User: The target is a bacterial plasmid stabilization system protein: MKVVFRPEAEQELLEAQNWYEACAVGLGFEFARAVDAAISKMQRMPLAFPRIEGEFRHILTRKFPYSIIYHASSTEIIVVSVFHHRRKPKVWLQHTKG

The starting antibody Fv, numbered sequentially along each chain, is: VH: QVQLVQSGAEVKKPGSSVKVSCKASGYKFAYYYMSWVRQAPGQGLEWMGRILPGEDKTNYAQKFQGRVTITADKSTSTAYMELSSLRSEDTAVYYCARPRLPFLGNRVLDYWGQGTTVTVSS VL: QSVLTQPPSASGTPGQRVTISCSGSSSNIGSNNVNWYQQLPGTAPKLLIYDDRQRPRGVPDRFSGSKSGTSASLAISGLQSEDEADYYCAAWDDSLNAWVFGGGIKLTVL

Structure prediction before any mutation:
Amino acid sequence: MKVVFRPEAEQELLEAQNWYEACAVGLGFEFARAVDAAISKMQRMPLAFPRIEGEFRHILTRKFPYSIIYHASSTEIIVVSVFHHRRKPKVWLQHTKG
Amino acid sequence: QVQLVQSGAEVKKPGSSVKVSCKASGYKFAYYYMSWVRQAPGQGLEWMGRILPGEDKTNYAQKFQGRVTITADKSTSTAYMELSSLRSEDTAVYYCARPRLPFLGNRVLDYWGQGTTVTVSS
Amino acid sequence: QSVLTQPPSASGTPGQRVTISCSGSSSNIGSNNVNWYQQLPGTAPKLLIYDDRQRPRGVPDRFSGSKSGTSASLAISGLQSEDEADYYCAAWDDSLNAWVFGGGIKLTVL
């Protein structure tokens, strides 16, 4: 099943990667690997992970306080946020429009 | 800010090799795949392969397996594509291209170098 | 011998809407996102549409993409003379483990 990123989710991924890389050389690389691994698990089993709001589901990244927020239809998976656990849910709910 | 600047045009004899360079700037070179795509005169686009510089991980299209070698030098942020046993059919413009996102290997190629013309003639 | 099939040419007049088609298979368009490139003569391809329907920053909203099954379409509304170019569809192919492209379609603005 193919994966589509909302523009806001793309930006969140890149911002988080840059932030971690500024904390320590190579940490941004490890963050991107954790996201990629979570996306791979989500693609294999799109309905296996818990709902968080309505039809939206989430999968945790390993080692990082981030979740991938997504919606699975019959034909595609839409990633709406790469979401830091300490942010308010309304941030990613705004990404679901359009 | 993302820039991919390629080496200059080359004229080669059949049976020789060519090595095209692609210098990257404006992003974390090691984190993104770099693809090579060619276009023969009057023809469409043809993907040759890619490298993930941070892992030194390569994938080649089957058509080019055994003739293409893609490498990267992280210290200079430069990717290379070498094509051996050149034939006239290898006359093309060769592009490097980077995906939109890091790692997510099937992701769309968004940034392209200016192209390097390689002419193979006897 | 492109893996994705496009008609070789299309034409329109300024202000018209044109639709450019692309046909693939279950191993590429049917399972993966479709992307569209514009190529002006002597230049590198420029990403026009990605992930079936998304526009990169700076691409006008008169360009739109859609996908159904193993086929995709690029629509250009309000056609302008500068839209005269070659247009390519692209997708990842799971069987070939490679990017695959359409043969390109030359759009002429009359």

Model: All structures and binding effects here are computed predictions, not experimental measurements.

User: Does light R53N strengthen binding to the target?

Model: No, predicted binding gets weaker. Light R53, in CDR-L2, forms a salt bridge with target E76, whereas the shorter, neutral asparagine makes no lasting contact. Losing that charge pair probably explains the drop, and the parent sequence stays.

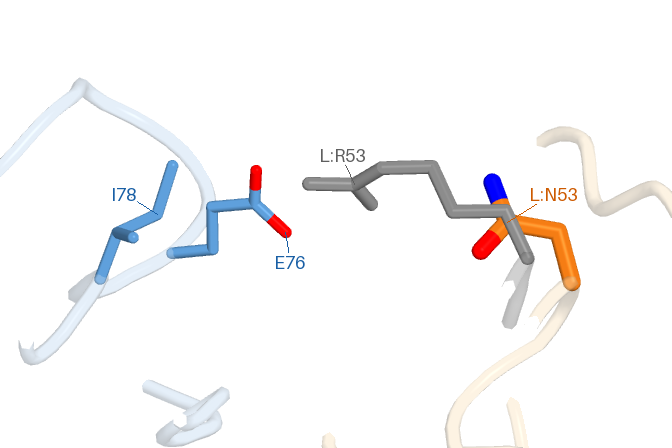
Light R53N near target E76 and I78, with the old side chain gray, the new one orange and target residues blue. In every panel, a dashed line is a polar contact in that particular model; some don't hold up in repeat predictions, and the text doesn't count them.

User: Is light Y50E likely to hurt the interaction?

Model: Yes, it is predicted to hurt badly. Light Y50, a framework residue, only grazes target P7 and E10. The rejected candidate has no reliable pose, so repulsion between the new glutamate and target E10 is only an inference.

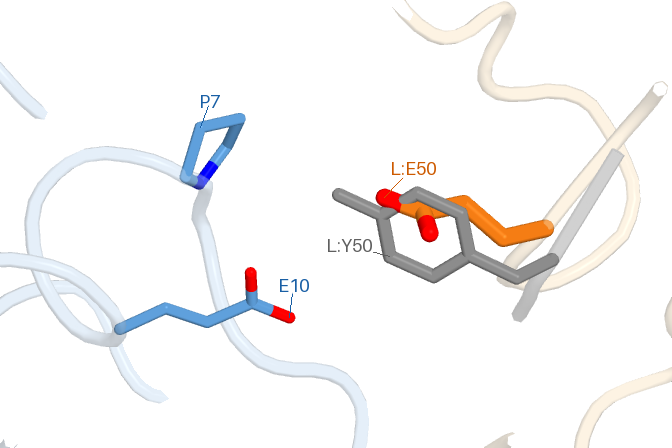
Light Y50E laid onto the parent's pose, beside target P7 and E10.

User: Identify the impact of heavy G54A on binding strength.

Model: Predicted binding strength increases. In CDR-H2, glycine hardly reaches target F29, while alanine's methyl group rests against the ring. That nonpolar contact seems to outweigh heavy Y31 losing its packing against target Q17 and G28. This candidate becomes the parent sequence.

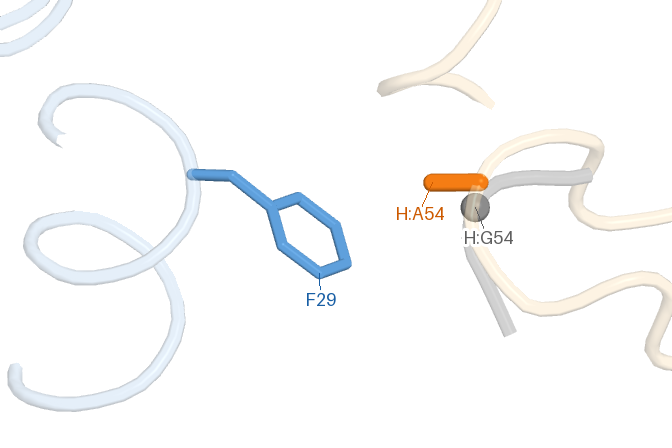
Heavy G54A beside target F29.

User: Does heavy Y31N + A54L + L104V strengthen binding?

Model: No, modelled binding gets much weaker. In the parent sequence, heavy Y31 hydrogen-bonds to target E21 and the G26 backbone, heavy A54 meets target F29, and heavy L104 lies against target L13, V35 and D36. The candidate cannot be placed confidently, and all three edits are dropped without a single culprit.

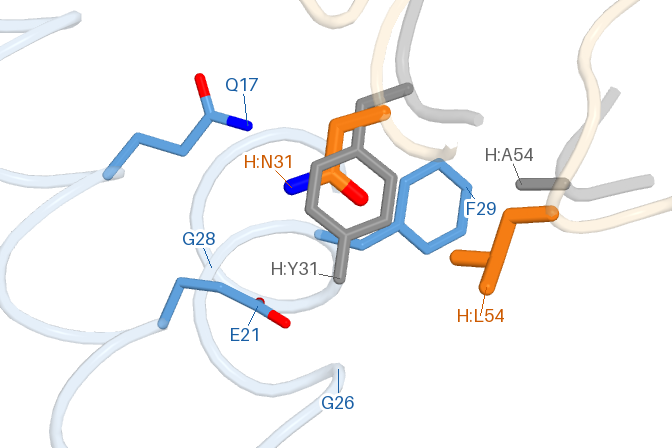
Heavy Y31N + A54L among target Q17, E21, G26, G28 and F29.

User: Is heavy L101I + heavy F103N + light Y50R likely to hurt?

Model: Yes, a large loss is expected. In CDR-H3, heavy I101 keeps target F5 and E10 but loses L13 and L14, while heavy N103 keeps target F29 but loses R33 and D36. Light R50 trades a hydrogen bond to target E10 for a salt bridge, which may not repay the lost packing. None is kept.

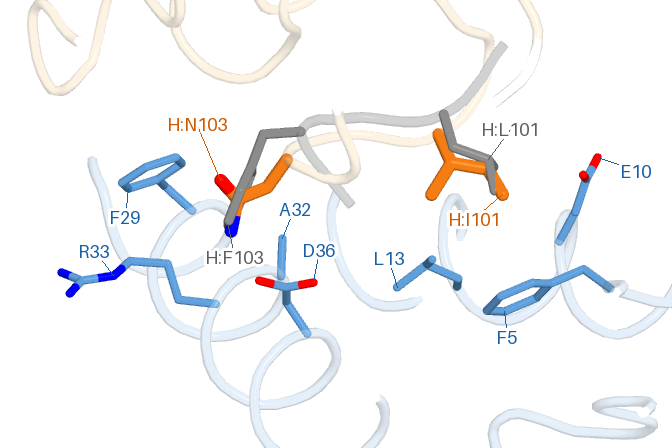
Heavy L101I + F103N with target F5, E10, L13, F29, R33 and D36.

User: How does light N32S affect binding strength?

Model: Predicted binding is essentially unaffected. Asparagine and serine both just brush target K2 from CDR-L1, so the parent sequence stays.

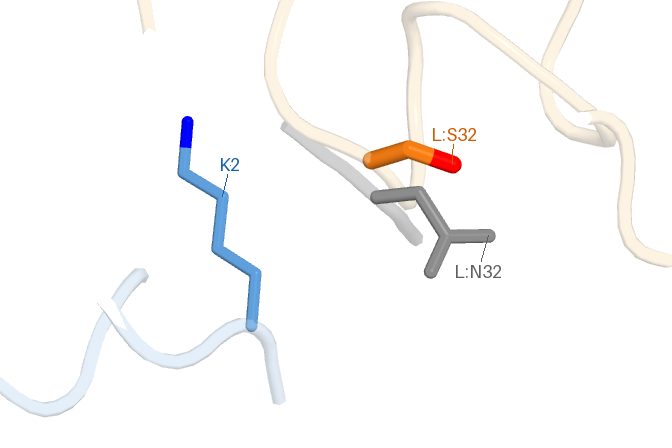
Light N32S near target K2.

User: Does heavy K28R + L104M strengthen binding?

Model: Yes, it strengthens predicted binding. Heavy R28, in CDR-H1, settles against target E21, which lysine scarcely reaches. The flexible heavy M104 keeps target V35 and D36 but gives up L13, while heavy P102 gains target L13 and A32. Both edits carry forward, though their contributions cannot be separated.

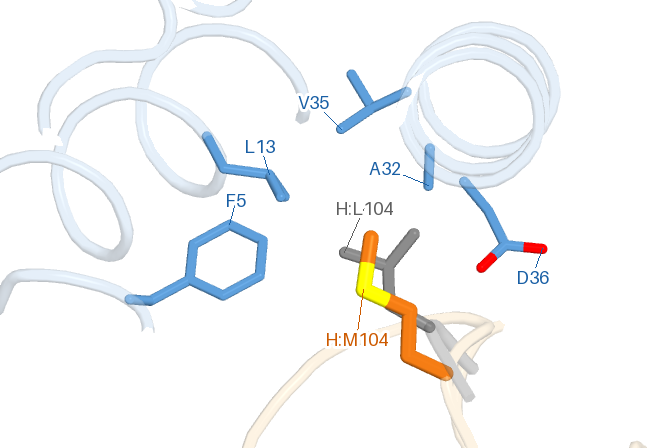
Heavy L104M among target F5, L13, A32, V35 and D36.

User: Would heavy Y31A + heavy L101K + light N33Y hurt the interaction?

Model: Yes, the predicted damage is severe, and no dependable pose emerges. The edits remove heavy Y31's hydrogen bonds, put a charge where heavy L101 meets target F5 and E10, and replace light N33, which bonds to the target V3 backbone. Any could contribute, and none is kept.

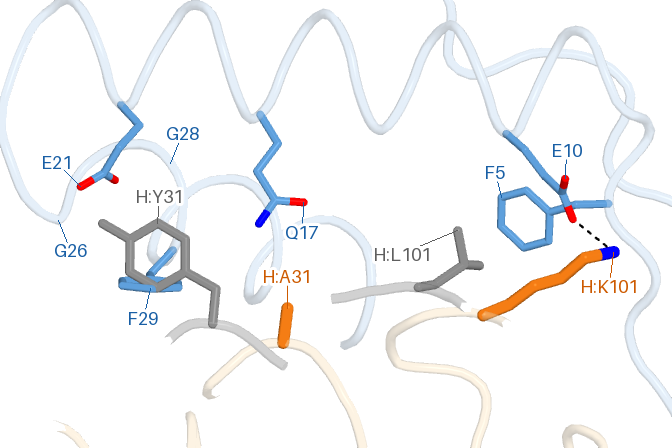
Heavy Y31A + L101K with target F5, E10, E21, G26 and F29.

User: Identify the impact of heavy Y32F + heavy E55Y + light D52I.

Model: Computed binding strength decreases sharply. Heavy F32 gains packing against target L14, but heavy Y55 replaces a salt bridge to target R33 with a hydrogen bond, and light I52 forfeits the salt bridge to target K2. Heavy Y31 also loses its bond to the target G26 backbone. These polar losses plausibly outweigh the gain, and the parent sequence stands.

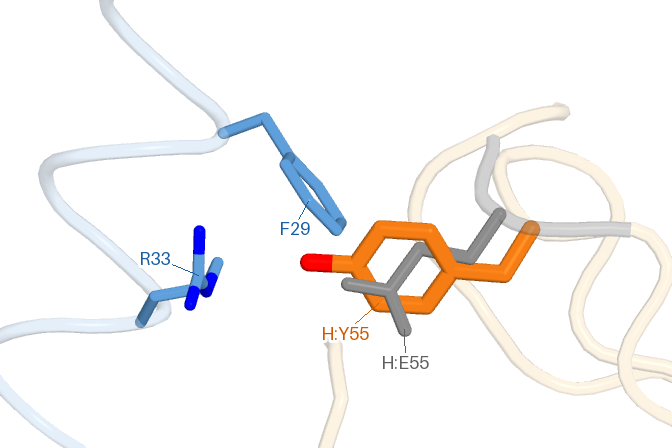
Heavy E55Y beside target F29 and R33.

User: Does heavy F103K + heavy V108P + light N32S strengthen binding?

Model: Yes, modelled binding gets stronger. Like phenylalanine, heavy K103 lies along target F29, A32, R33 and D36, but its charged tip adds a salt bridge to D36. Heavy position 108 makes no stable contact either way, and light S32 only skims target K2. Elsewhere, light Y50 gains a hydrogen bond to target E10, and light D51 gains one to the target F5 backbone. All three edits enter the parent sequence together.

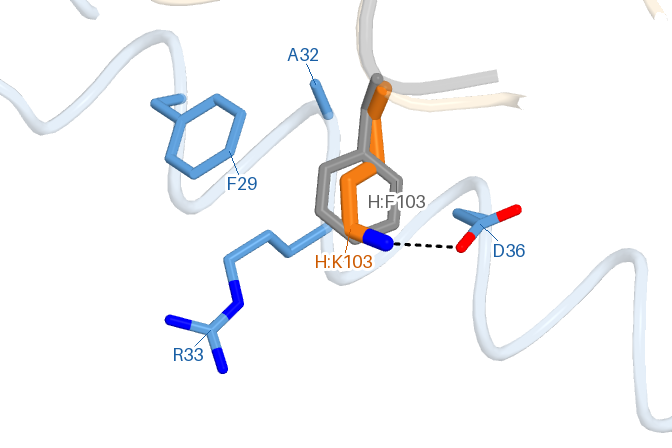
Heavy F103K against target F29, A32, R33 and D36.

User: Is heavy L101Y likely to hurt the interaction?

Model: Yes, it is expected to hurt greatly. Tyrosine keeps target F5 and E10 but exchanges L14 for L13. Heavy P102 loses target L13, heavy K103 loses target A32, and heavy R107 loses its bond to the target V3 backbone. The larger ring may unsettle the loop, and leucine stays.

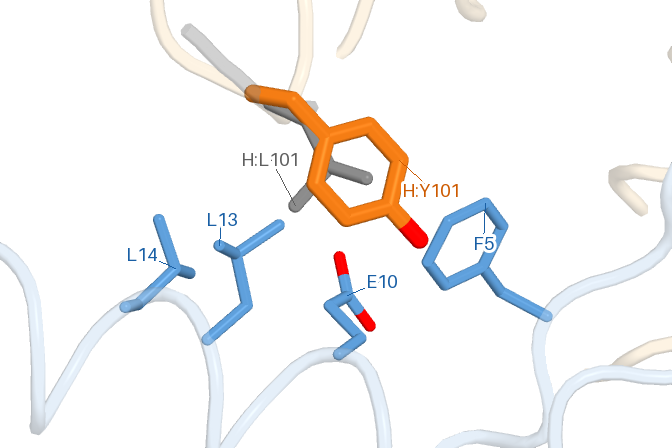
Heavy L101Y among target F5, E10, L13 and L14.

User: What does heavy K103F do to binding strength?

Model: Predicted binding strength decreases. Phenylalanine still touches target F29, R33 and D36, but loses the A32 contact and the D36 salt bridge. This reversal isolates lysine's benefit, probably its combination of a nonpolar stem and a positive tip. Lysine stays.

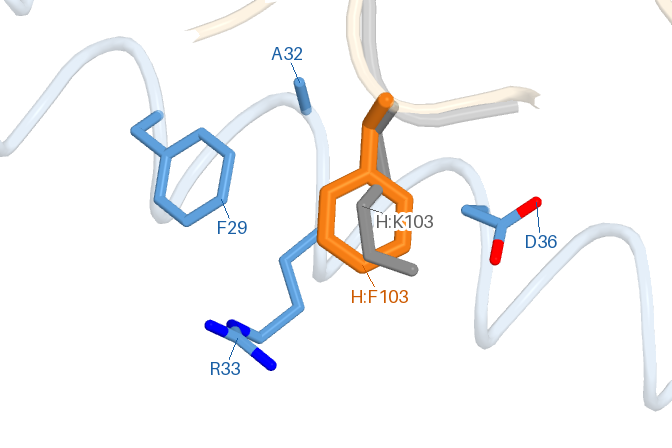
Heavy K103F against target F29, A32, R33 and D36.

User: Does heavy Y31L + heavy P108G + light R53K strengthen binding?

Model: No, predicted binding gets far weaker, with no trustworthy pose. Leucine cannot make heavy Y31's side-chain hydrogen bonds, glycine may loosen CDR-H3, and lysine keeps light R53's charge but may reach target E76 less well. The cause is unresolved, and the candidate is dropped.

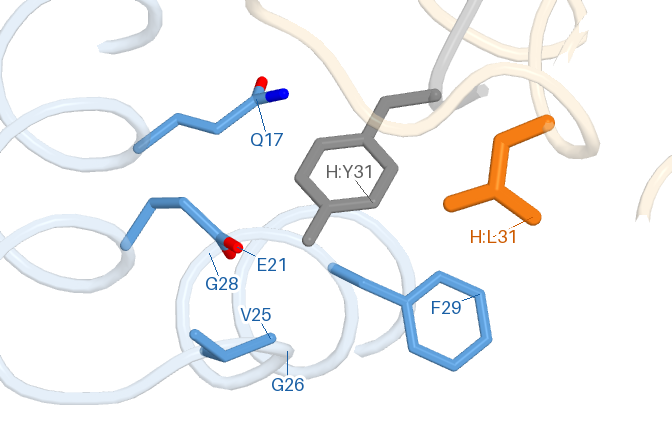
Heavy Y31L among target Q17, E21, V25, G26, G28 and F29.

User: Is light D51W likely to hurt?

Model: Yes, a steep loss is predicted. Light D51 sits against target V4 and hydrogen-bonds to the target F5 backbone. Tryptophan may be too bulky so close to that strand, though the pose is too uncertain to tell. Aspartate stays.

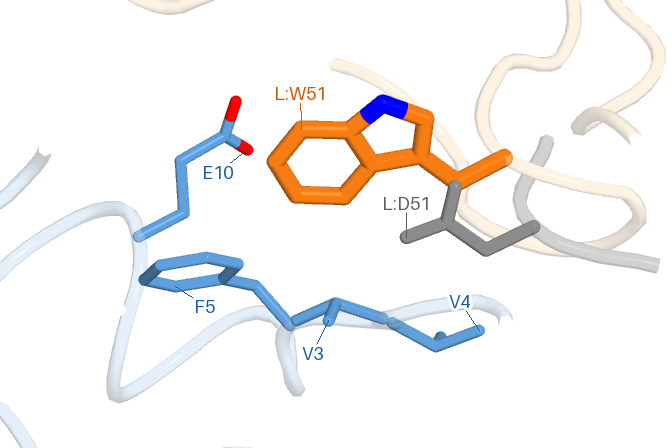
Light D51W near target V3, V4, F5 and E10.

User: Identify the impact of heavy Y32N.

Model: Modelled binding strength decreases greatly. Heavy Y32 only grazes target L14 and Q17, and asparagine holds no contact, so direct contacts explain little. Heavy L101, P102 and K103 lose target F5, L13 and A32 respectively, suggesting that the ring helps position CDR-H3. Tyrosine stays.

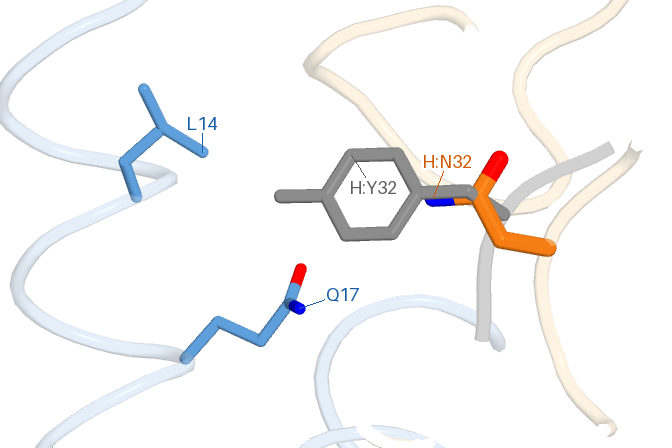
Heavy Y32N near target L14 and Q17.

User: Does heavy M104G + light N33Y strengthen binding?

Model: No, computed binding gets much weaker. Glycine removes the heavy M104 side chain that rests on target F5 and D36, while tyrosine replaces light N33 and its bond to the target V3 backbone. No convincing pose results, neither edit can be blamed alone, and both are dropped.

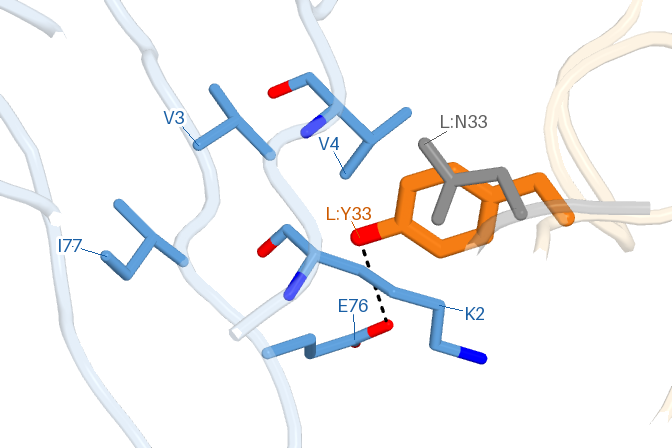
Light N33Y near target K2, V3, V4, E76 and I77.

User: Would light N33Y + D52W hurt the interaction?

Model: Yes, it is predicted to hurt. Light Y33 spreads over target K2, V3, V4 and E76 and hydrogen-bonds to E76, but lacks the V3 backbone bond. Light W52 loses the salt bridge to target K2, and light D51 loses its bond to the target F5 backbone. The extra packing apparently does not compensate, and the parent sequence stays.

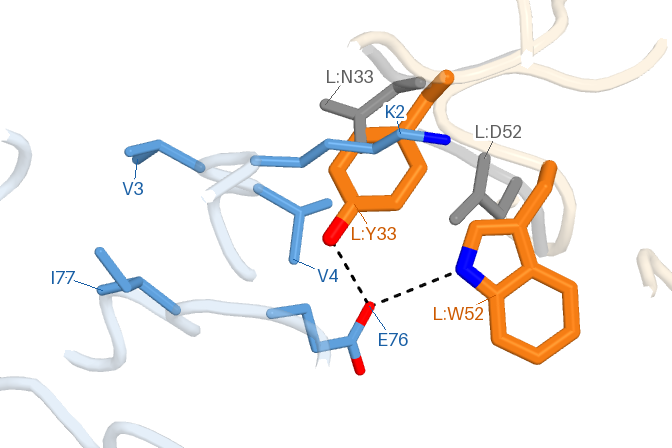
Light N33Y + D52W with target K2, V3, V4, E76 and I77.

User: Which design is best overall?

Model: The best carries heavy K28R + G54A + F103K + L104M + V108P and light N32S. Its interface is confidently modelled, and it is predicted to bind far better than the start.

Its sequence is: VH: QVQLVQSGAEVKKPGSSVKVSCKASGYRFAYYYMSWVRQAPGQGLEWMGRILPAEDKTNYAQKFQGRVTITADKSTSTAYMELSSLRSEDTAVYYCARPRLPKMGNRPLDYWGQGTTVTVSS VL: QSVLTQPPSASGTPGQRVTISCSGSSSNIGSSNVNWYQQLPGTAPKLLIYDDRQRPRGVPDRFSGSKSGTSASLAISGLQSEDEADYYCAAWDDSLNAWVFGGGIKLTVL

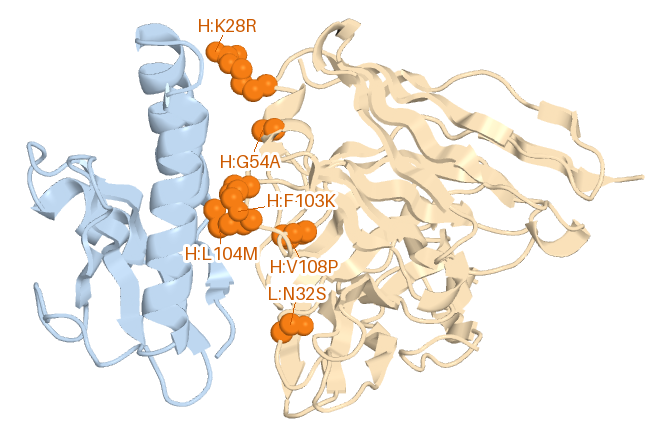
The final complex, with the target pale blue, the binder pale orange and side chains that differ from the start as orange spheres.

User: What does this target want from a binder?

Model: The predictions favor a CDR-H3 that pairs nonpolar packing with positive charge. Heavy L101, P102 and M104 cover target F5 and the neighboring helices, while heavy R100 and K103 pair with target E10 and D36. Alongside, they favor alanine over glycine at heavy 54 against target F29, a hydrogen-bonding tyrosine at heavy 31 with heavy R28 beside target E21, and tyrosine at heavy 32.

On the light chain, they favor compact polar N33 and D51 for the target's strand backbone, Y50 for target E10, acidic D52 for target K2 and basic R53 for target E76.

They disfavor bulky rings at heavy 101 and light 51, glutamate at light 50, and asparagine at heavy 32 or light 53. Replacing heavy Y31 or light N33, or shrinking heavy 104, also looks risky, although that evidence comes only from combined edits.